Edits to a minibinder against a Streptomyces histidine kinase

Our target was a histidine kinase from Streptomyces, possibly a single domain of it: MGASRWIYFTDKNTDPQAALDELREQVFEQSWRHREPSLQTLSDLMDSGILEEEGGTHSIIDVDRMIVTADIDAEEDGTVRLVTPQEIIEYFGAAKPTRDDIERAYKTSASDIPPTFRGSGCCAPVYDENGNAAGLVFWGMTGD

The minibinder started from this sequence: NPPAPDDSLEVYINIWVGNPGFTAEAILDFFKRLGGMTPEAWERVRAEVLRMVAERDARLRRAAQ

Here is the predicted structure of the unmutated complex.
Amino acid sequence: MGASRWIYFTDKNTDPQAALDELREQVFEQSWRHREPSLQTLSDLMDSGILEEEGGTHSIIDVDRMIVTADIDAEEDGTVRLVTPQEIIEYFGAAKPTRDDIERAYKTSASDIPPTFRGSGCCAPVYDENGNAAGLVFWGMTGD
Amino acid sequence: NPPAPDDSLEVYINIWVGNPGFTAEAILDFFKRLGGMTPEAWERVRAEVLRMVAERDARLRRAAQ
């Protein structure tokens, strides 16, 4: 019933798998590494059993693999889908959304924006005010 | 105003080709499933993807020496 949504921005605008890996490491370093002496790496966290107890990290750590699909029904646990250009217009109201466009839409209309499957995520290009590619955004949902 | 799909498609091509784990076949299947392209637009996308993947793969082969 209750789910938590997360969203992360990066200025890396190619190689989305590398961008995803980097954001996952950043969240681990910021939010998890210091919780226990045994948590020295992201792999330690994944092996710790903590995630089974807590129902995931409720963050980008819960997804780890980009998939290439234009089909929203291809969402799987642990995967990230790059949304289509049509979806970008639908969700964010612009073909070249800025970070502000995306944050505004996510704050006001999150229930209308996929993923519809808990444990999965989405990715989109982010643009600057001049319409140039300026990074990627990753967002998702983790259930309890 | 209608969206500017050619610019968006180029950004998508760059994003997908930038991931060395994705083949040209997988990337082209993504664009084919989007639909909504004229045959001419599709051939431009196909040619661009094939060219960029070939250049990427050549770079990766040289780096692996």
């Amino acid at each position: 019933m209750g789910a938590s949504r997360w969203i992360y921005f990066t200025d890396k605008n190619t190689d989305p798998q590398a961008a995803l890996d980097e954001l996952r490491e950043q969240v681990f370093e910021q939010s998890w590494r210091h919780r226990e002496p045994s948590l020295q790496t992201l792999s330690d966290l994944m092996d710790s059993g903590i995630l089974e107890e807590e129902g995931g990290t409720h963050s980008i750590i819960d997804v780890d693999r980009m998939i290439v699909t234009a089909d929203i029904d291809a969402e799987e646990d642990g995967t990230v889908r790059l949304v289509t250009p049509q979806e970008i217009i639908e969700y964010f109201g612009a073909a070249k959304p800025t970070r502000d466009d995306i944050e505004r839409a996510y704050k006001t209309s999150a229930s209308d924006i996929p993923p519809t499957f808990r444990g999965s995520g989405c990715c989109a290009p982010v643009y600057d005010e001049n319409g140039n590619a300026a990074g990627l955004v990753f967002w998702g949902m983790t259930g309890d | 105003n209608p969206p500017a799909p050619d610019d968006s498609l180029e950004v998508y091509i760059n994003i997908w080709v930038g991931n060395p784990g994705f083949t040209a076949e997988a990337i082209l299947d993504f664009f084919k499933r989007l639909g909504g392209m004229t045959p001419e637009a599709w051939e431009r996308v196909r040619a661009e993807v094939l060219r960029m993947v070939a250049e990427r793969d050549a770079r990766l082969r040289r780096a692996a020496q």

All structures and binding effects here came from computation, not measurement.

The first trial was Y12I+I15L+G18K, in the binder's first helix. Y12 lay against the target's L82, V83, T84, P85, I88 and P125, and hydrogen-bonded to the V83 backbone. I15 touched target P16, P125 and L136, while G18 grazed target D15. For predicted binding, the combination was harmful. The variant could not be placed reliably on the target. Losing the tyrosine was a plausible cause, but we could not separate the edits.

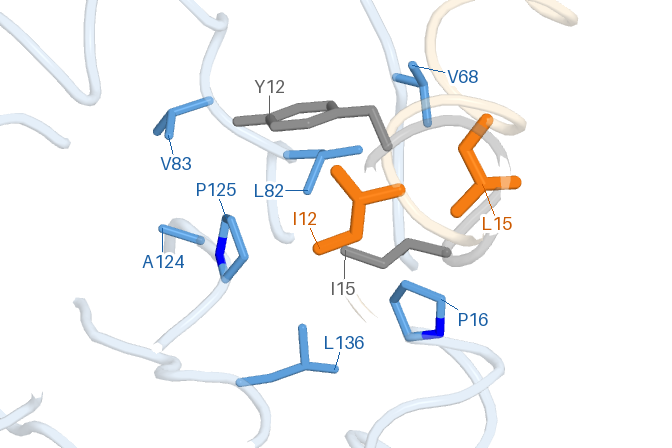
Y12I+I15L near target P16, L82, V83, P125 and L136, with old side chains gray, new ones orange and target residues blue. Throughout, dashed lines are the polar contacts of just the one model drawn; only those that persist from model to model count as bonds in the text.

Still on the starting design, we came to A4I, where the alanine in the binder's opening loop had no lasting contact with the target. With this edit, the binder was predicted to bind more tightly. The isoleucine reached target P85 and Q86, probably because its larger nonpolar side chain spanned a gap that a methyl group could not. This became the running best.

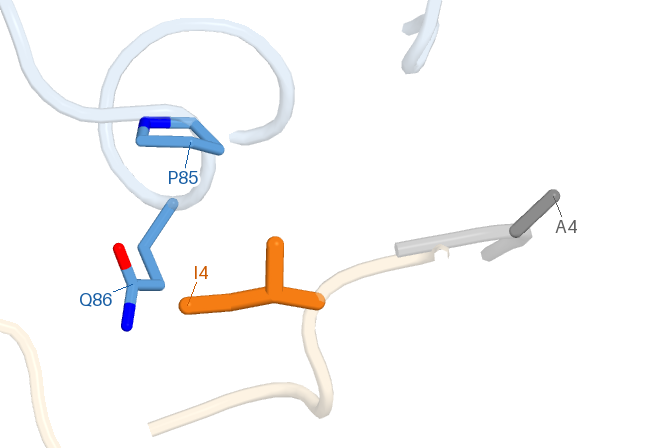
A4I beside target P85 and Q86, with the old binder laid onto the new pose.

In the same loop, P2Y replaced a proline resting on target Q86. Binding was expected to decrease relative to the running best. The tyrosine found no stable partner, and the loop may also have missed proline's stiffness. P2 stayed.

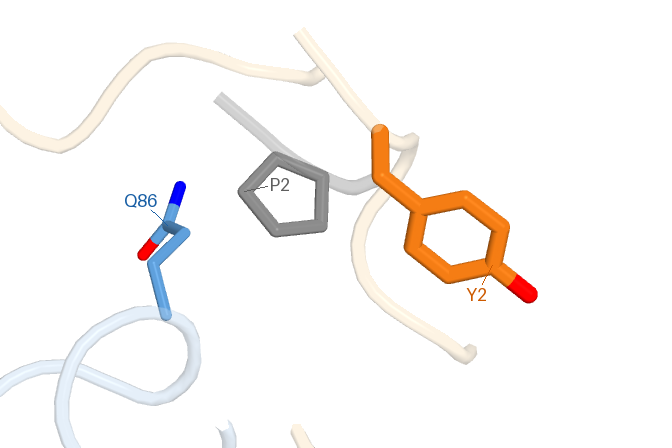
P2Y beside target Q86.

Next came I4S+Y12V+P20K. The binder's I4 touched target P85 and Q86, Y12 covered the patch around target L82 and I88, and P20, in a loop, brushed target D15. For modelled binding, this set was very harmful and was dropped. No dependable bound arrangement emerged. Shrinking both I4 and Y12 presumably removed useful packing around target P85, though each edit's share was unknown.

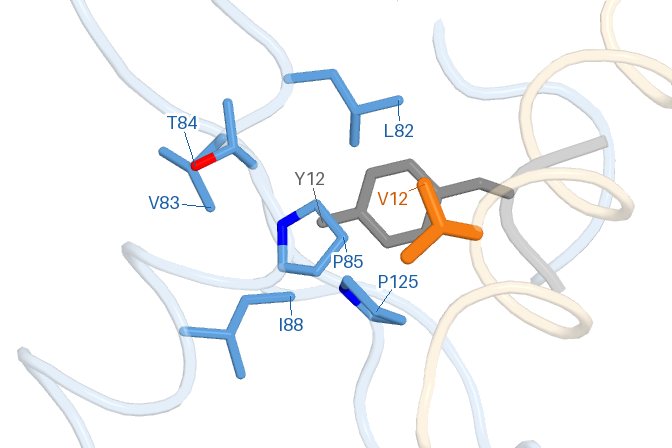
Y12V among target L82, V83, T84, P85, I88 and P125.

N14H+N19M+I27M changed the binder's first helix, the following loop and the second helix. N14 lightly touched target T14, N19 rested on target P16, and I27 just reached target V68. With these edits, the binder was predicted to bind more loosely, so the running best stood. The variant's placement was uncertain, leaving no contacts to explain the loss.

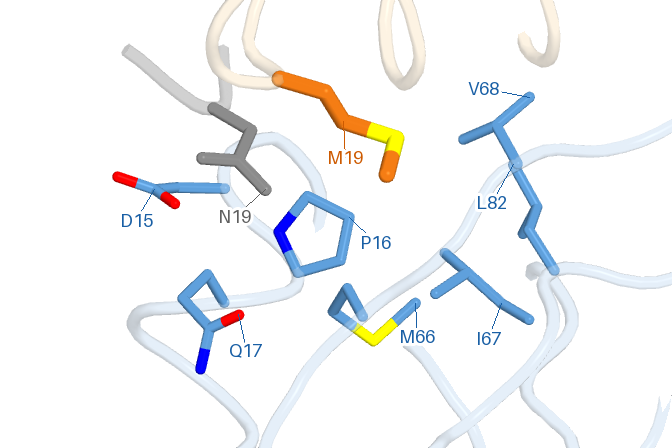
N19M near target D15, P16, Q17, M66 and V68.

I15M then altered only the first-helix isoleucine that sat against target P16, P125 and L136. Binding was expected to fall sharply relative to the running best, and the model gave no trustworthy complex. Both side chains are hydrophobic, so shape probably mattered: branched isoleucine is compact, whereas methionine is long and flexible. I15 was kept.

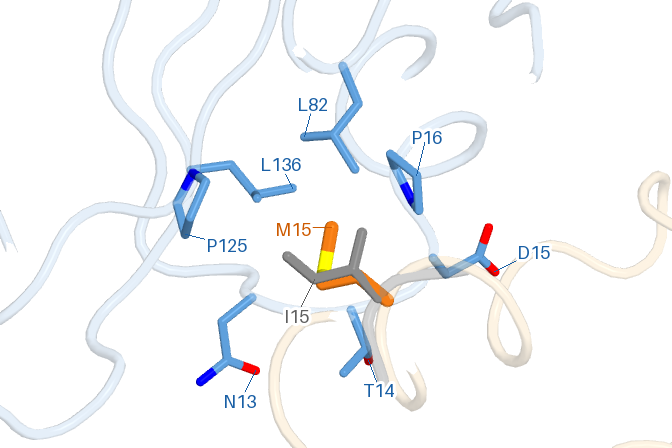
I15M near target P16, L82, P125 and L136, with the variant laid onto the earlier design's pose.

One position along, W16L replaced a tryptophan lying on target M66, V68 and L82. For predicted binding, this edit was beneficial. Leucine held on to V68 and L82 while giving up M66. A smaller aliphatic side chain may have fitted that nonpolar surface more comfortably, even though it touched less of it. W16L joined A4I in the running best.

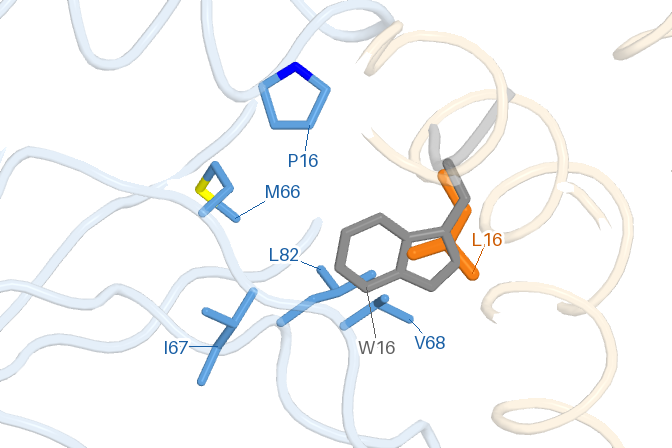
W16L beside target M66, V68 and L82.

Y12W+L16Y+F30L involved the binder's Y12, with its bond to target V83, L16 on target V68 and L82, and the second helix's F30 on target V68, T69 and A70. With these edits, the binder was predicted to bind far more loosely. W12 lost V83, hydrogen bond included, Y16 lost L82, and L30 lost V68. Binder P5, S8 and L9 picked up target A95, K96 and P85, respectively, but I15 left target P125 and L136, and N19 left target P16. The new contacts apparently could not compensate for a disturbed core, and the variant was set aside.

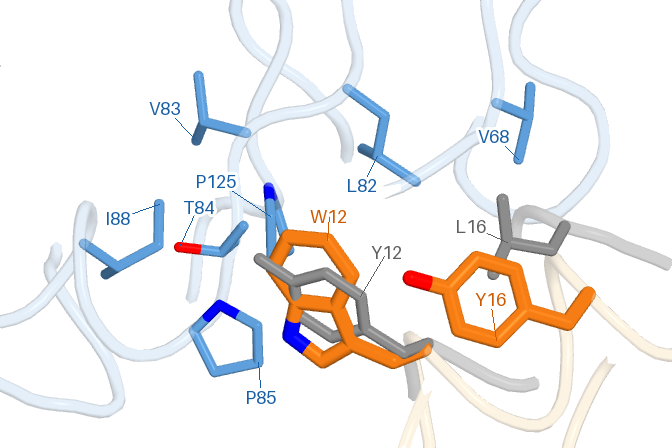
Y12W+L16Y near target V68, L82, V83, P85 and P125.

G35P changed a glycine in the loop after the binder's second helix, where it had no regular target partner. Binding was expected to increase relative to the running best. The proline settled against target Q86, and its ring may also have steadied the loop beside binder L34, which lay on target T84 and P85. G35P was carried forward.

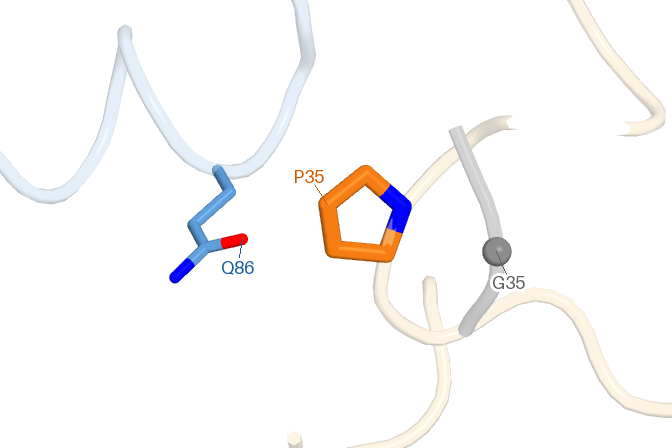
G35P beside target Q86, with the old binder laid onto the new pose.

Y12R exchanged just the tyrosine that spanned target L82 through P85, I88 and P125. For computed binding, it was very harmful. Arginine kept the hydrogen bond to the target's V83 backbone but lost packing against V83, I88 and P125, and binder V11 left target Y127. The bond alone therefore seemed insufficient: this largely nonpolar patch probably suited a flat ring better than a flexible, charged chain. Y12 remained.

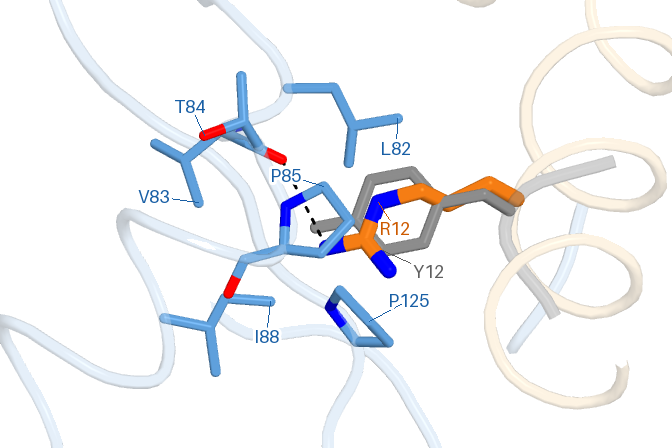
Y12R among target L82, V83, T84, P85, I88 and P125.

We then had L16P+N19D+L34A. The binder's L16 touched target V68 and L82, N19 touched target P16, and L34 touched target T84 and P85. With this set, the binder was predicted to hold the target much more loosely, and it was not kept. No reliable complex was obtained. Proline could have distorted the first helix and alanine could have removed packing, but neither effect was isolated.

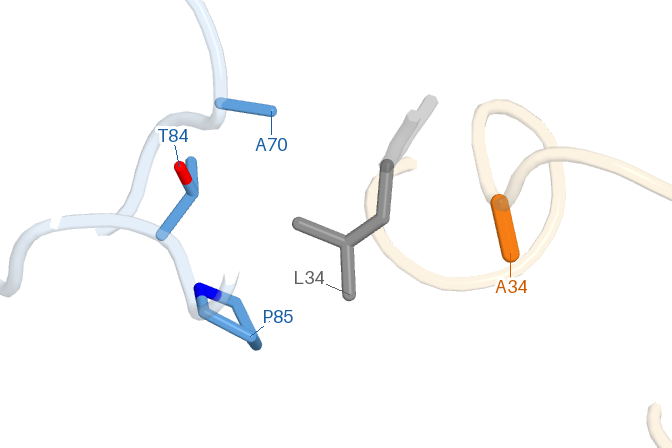
L34A near target A70, T84 and P85, with the variant laid onto the earlier design's pose.

L16Y, now on its own, replaced the leucine against target V68 and L82. Binding was expected to decline relative to the running best. Tyrosine still touched both, but binder V11 lost target Y127. Since leucine had also outperformed tryptophan, aromatic bulk here may have kept the helix from seating well. L16 stayed.

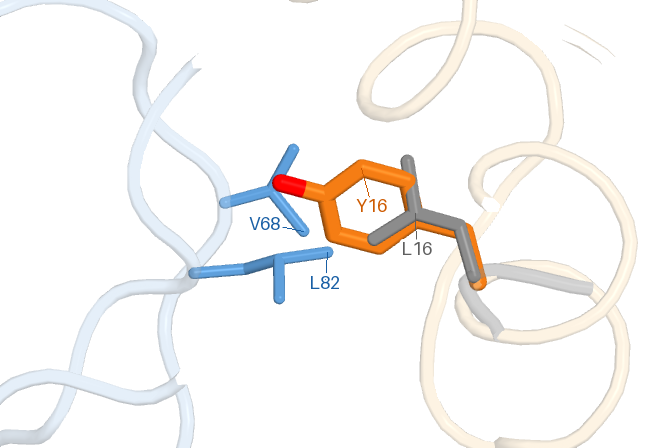
L16Y beside target V68 and L82.

R33K changed a second-helix arginine that only skimmed target A70. For predicted binding, it was inconsequential. Lysine kept the same faint contact and positive charge, which probably explained the tie. The running best retained R33.

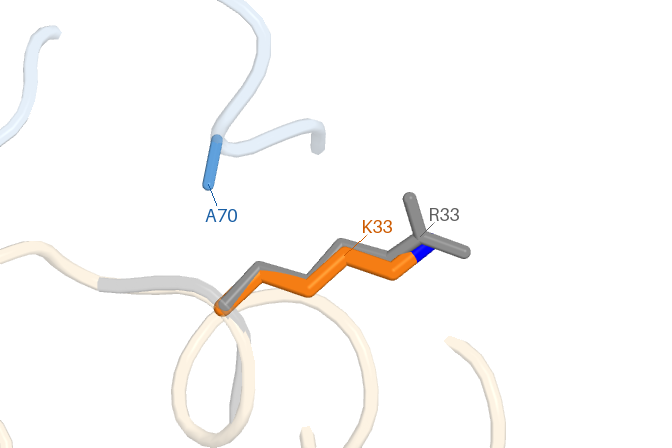
R33K beside target A70.

In N1S+D7Y+A26E, the binder's terminal N1 had been hydrogen-bonded to target Q86, the first helix's D7 had formed a salt bridge with target K96, and the second helix's A26 had grazed target V68. With these edits, the binder was predicted to bind more tightly. Y7 lay against target K96 and Y127 and hydrogen-bonded to the target's A95 backbone, while S1 and E26 only brushed Q86 and V68. The ring's contacts may have outweighed the lost salt bridge, but no variant tested D7Y alone. All three edits entered the running best.

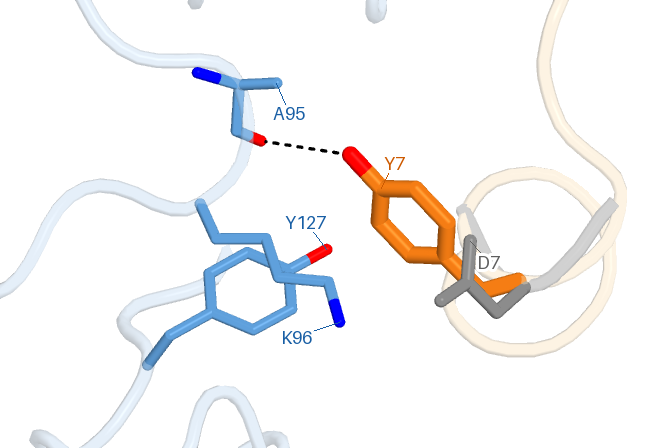
D7Y beside target A95, K96 and Y127.

M52R lay in the binder's third helix, where methionine made no sustained target contact. Binding was expected to stay level with the running best. Arginine made none either, presumably because the position was away from the interface, and the edit was not taken up.

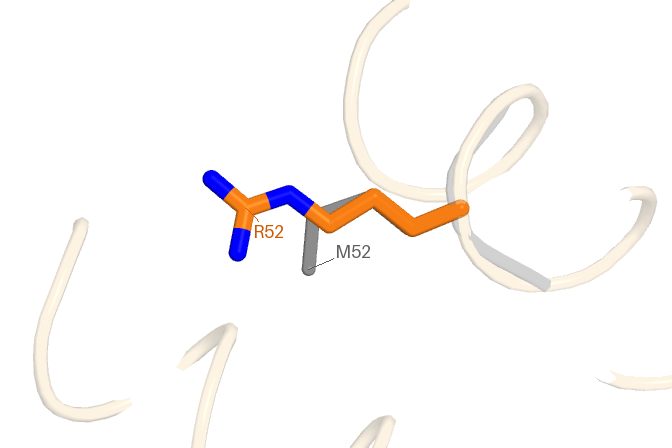
M52R, with no target residue close enough to be drawn.

S8F+L16A+F22G changed the first helix's S8, which just reached target P85, L16 on target V68 and L82, and the loop residue F22 on target M66 and V68. For modelled binding, the combination was very harmful. The binder shifted, and F8 occupied the patch that Y12 covered in the running best. A16 scarcely reached V68, and G22 had no steady partner. Binder Y7 traded target A95 and K96 for P125, A133 and a hydrogen bond to the G135 backbone, while binder V11 lost P125. Adding bulk on one side while stripping the other may have unseated the binder. None of these edits was kept.

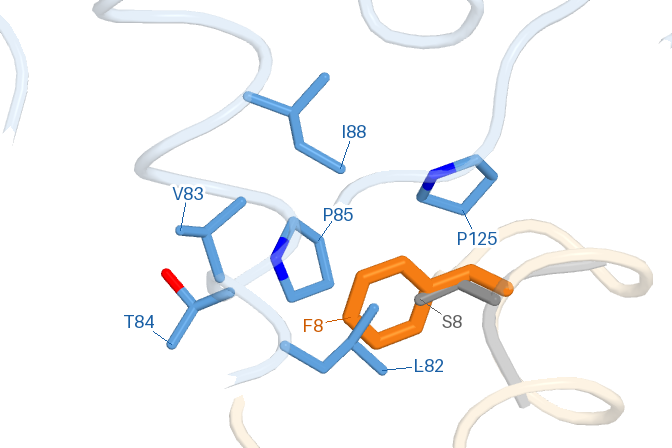
S8F near target L82, V83, P85, I88 and P125, with the old binder laid onto the new pose.

Y12R came up again, now with Y7 in the binder and Y12 still on its patch around target L82 and I88. With this edit, the binder was predicted to bind far more loosely. Arginine retained the bond to target V83 but packed against only L82 and P85. The binder moved, its Y7 leaving target A95 and K96 for N13 and P125, and its V11 losing P125. The ring at position 12 again seemed important for seating the helix, and it stayed.

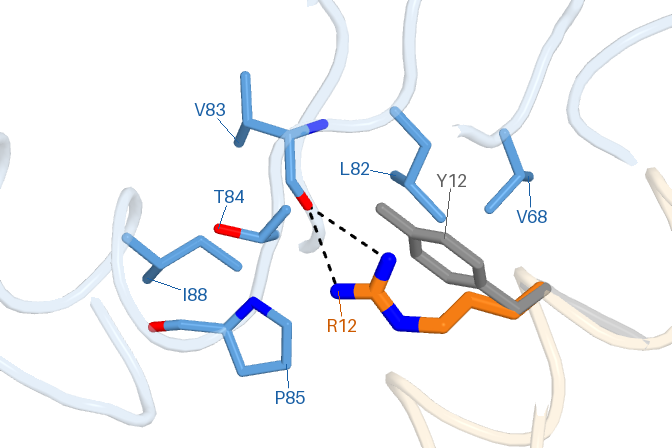
Y12R near target L82, V83, T84, P85 and I88, with the old binder laid onto the new pose.

F30V replaced the second-helix phenylalanine lying across target V68, T69 and A70. Binding was expected to drop steeply relative to the running best. Valine no longer reached A70. Farther off, binder L16 lost target V68, and binder Y7 lost target Y127 and its bond to A95. The large ring probably helped position the whole binder, and F30 was retained.

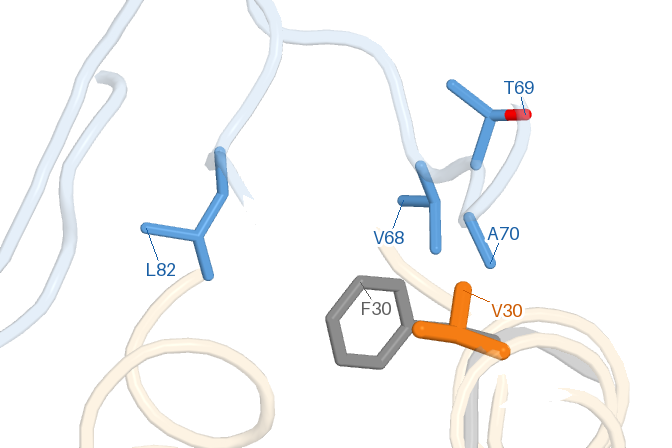
F30V near target V68, T69, A70 and L82.

F22W enlarged the loop phenylalanine resting on target M66 and V68. For predicted binding, it was harmful. Tryptophan kept both partners and added target P16, but binder N19 lost that same proline, and Y7 lost its bond to target A95. The bigger ring may have crowded its neighbour aside, and F22 stayed.

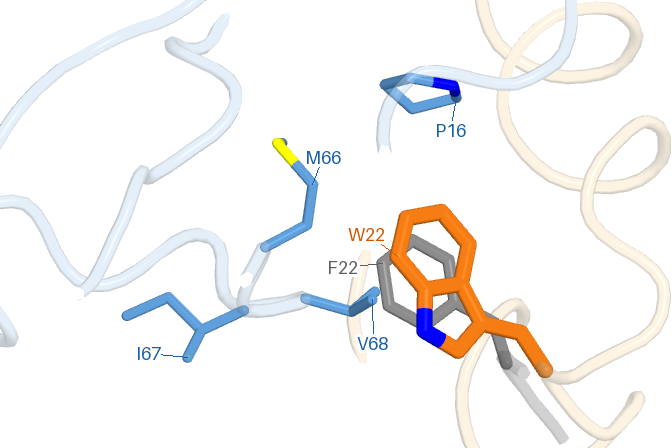
F22W near target P16, M66, I67 and V68.

The best design overall, predicted to bind far better than the start, carried N1S+A4I+D7Y+W16L+A26E+G35P: SPPIPDYSLEVYINILVGNPGFTAEEILDFFKRLPGMTPEAWERVRAEVLRMVAERDARLRRAAQ

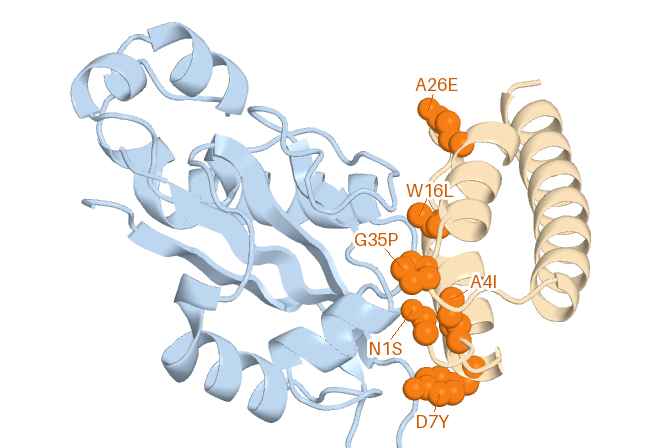
The whole final complex, with the target pale blue, the binder pale orange and the side chains that differ from the start as orange spheres.

So what did this target want? The predictions favored a closely fitted, mostly hydrophobic face. At its centre was binder Y12, offering a ring to the patch around target L82, I88 and P125 and a hydrogen bond to the V83 backbone. Beside it, they favored branched I15 against target P16, P125 and L136, and medium-sized, aliphatic L16 against target V68 and L82. Phenylalanines at binder positions 22 and 30 covered the target's loop from M66 to A70, while V11, N19 and L34 added packing that was never tested singly.

Around the edge, the predictions favored nonpolar I4 and P35 near target P85 and Q86, and, as part of a joint change, Y7 near target A95, K96 and Y127. They argued against arginine at binder position 12, methionine at 15, aromatic bulk at 16, a larger ring at 22, a small side chain at 30 and tyrosine in place of P2. Size and shape had to suit each site, because touching more of the target did not always improve predicted binding.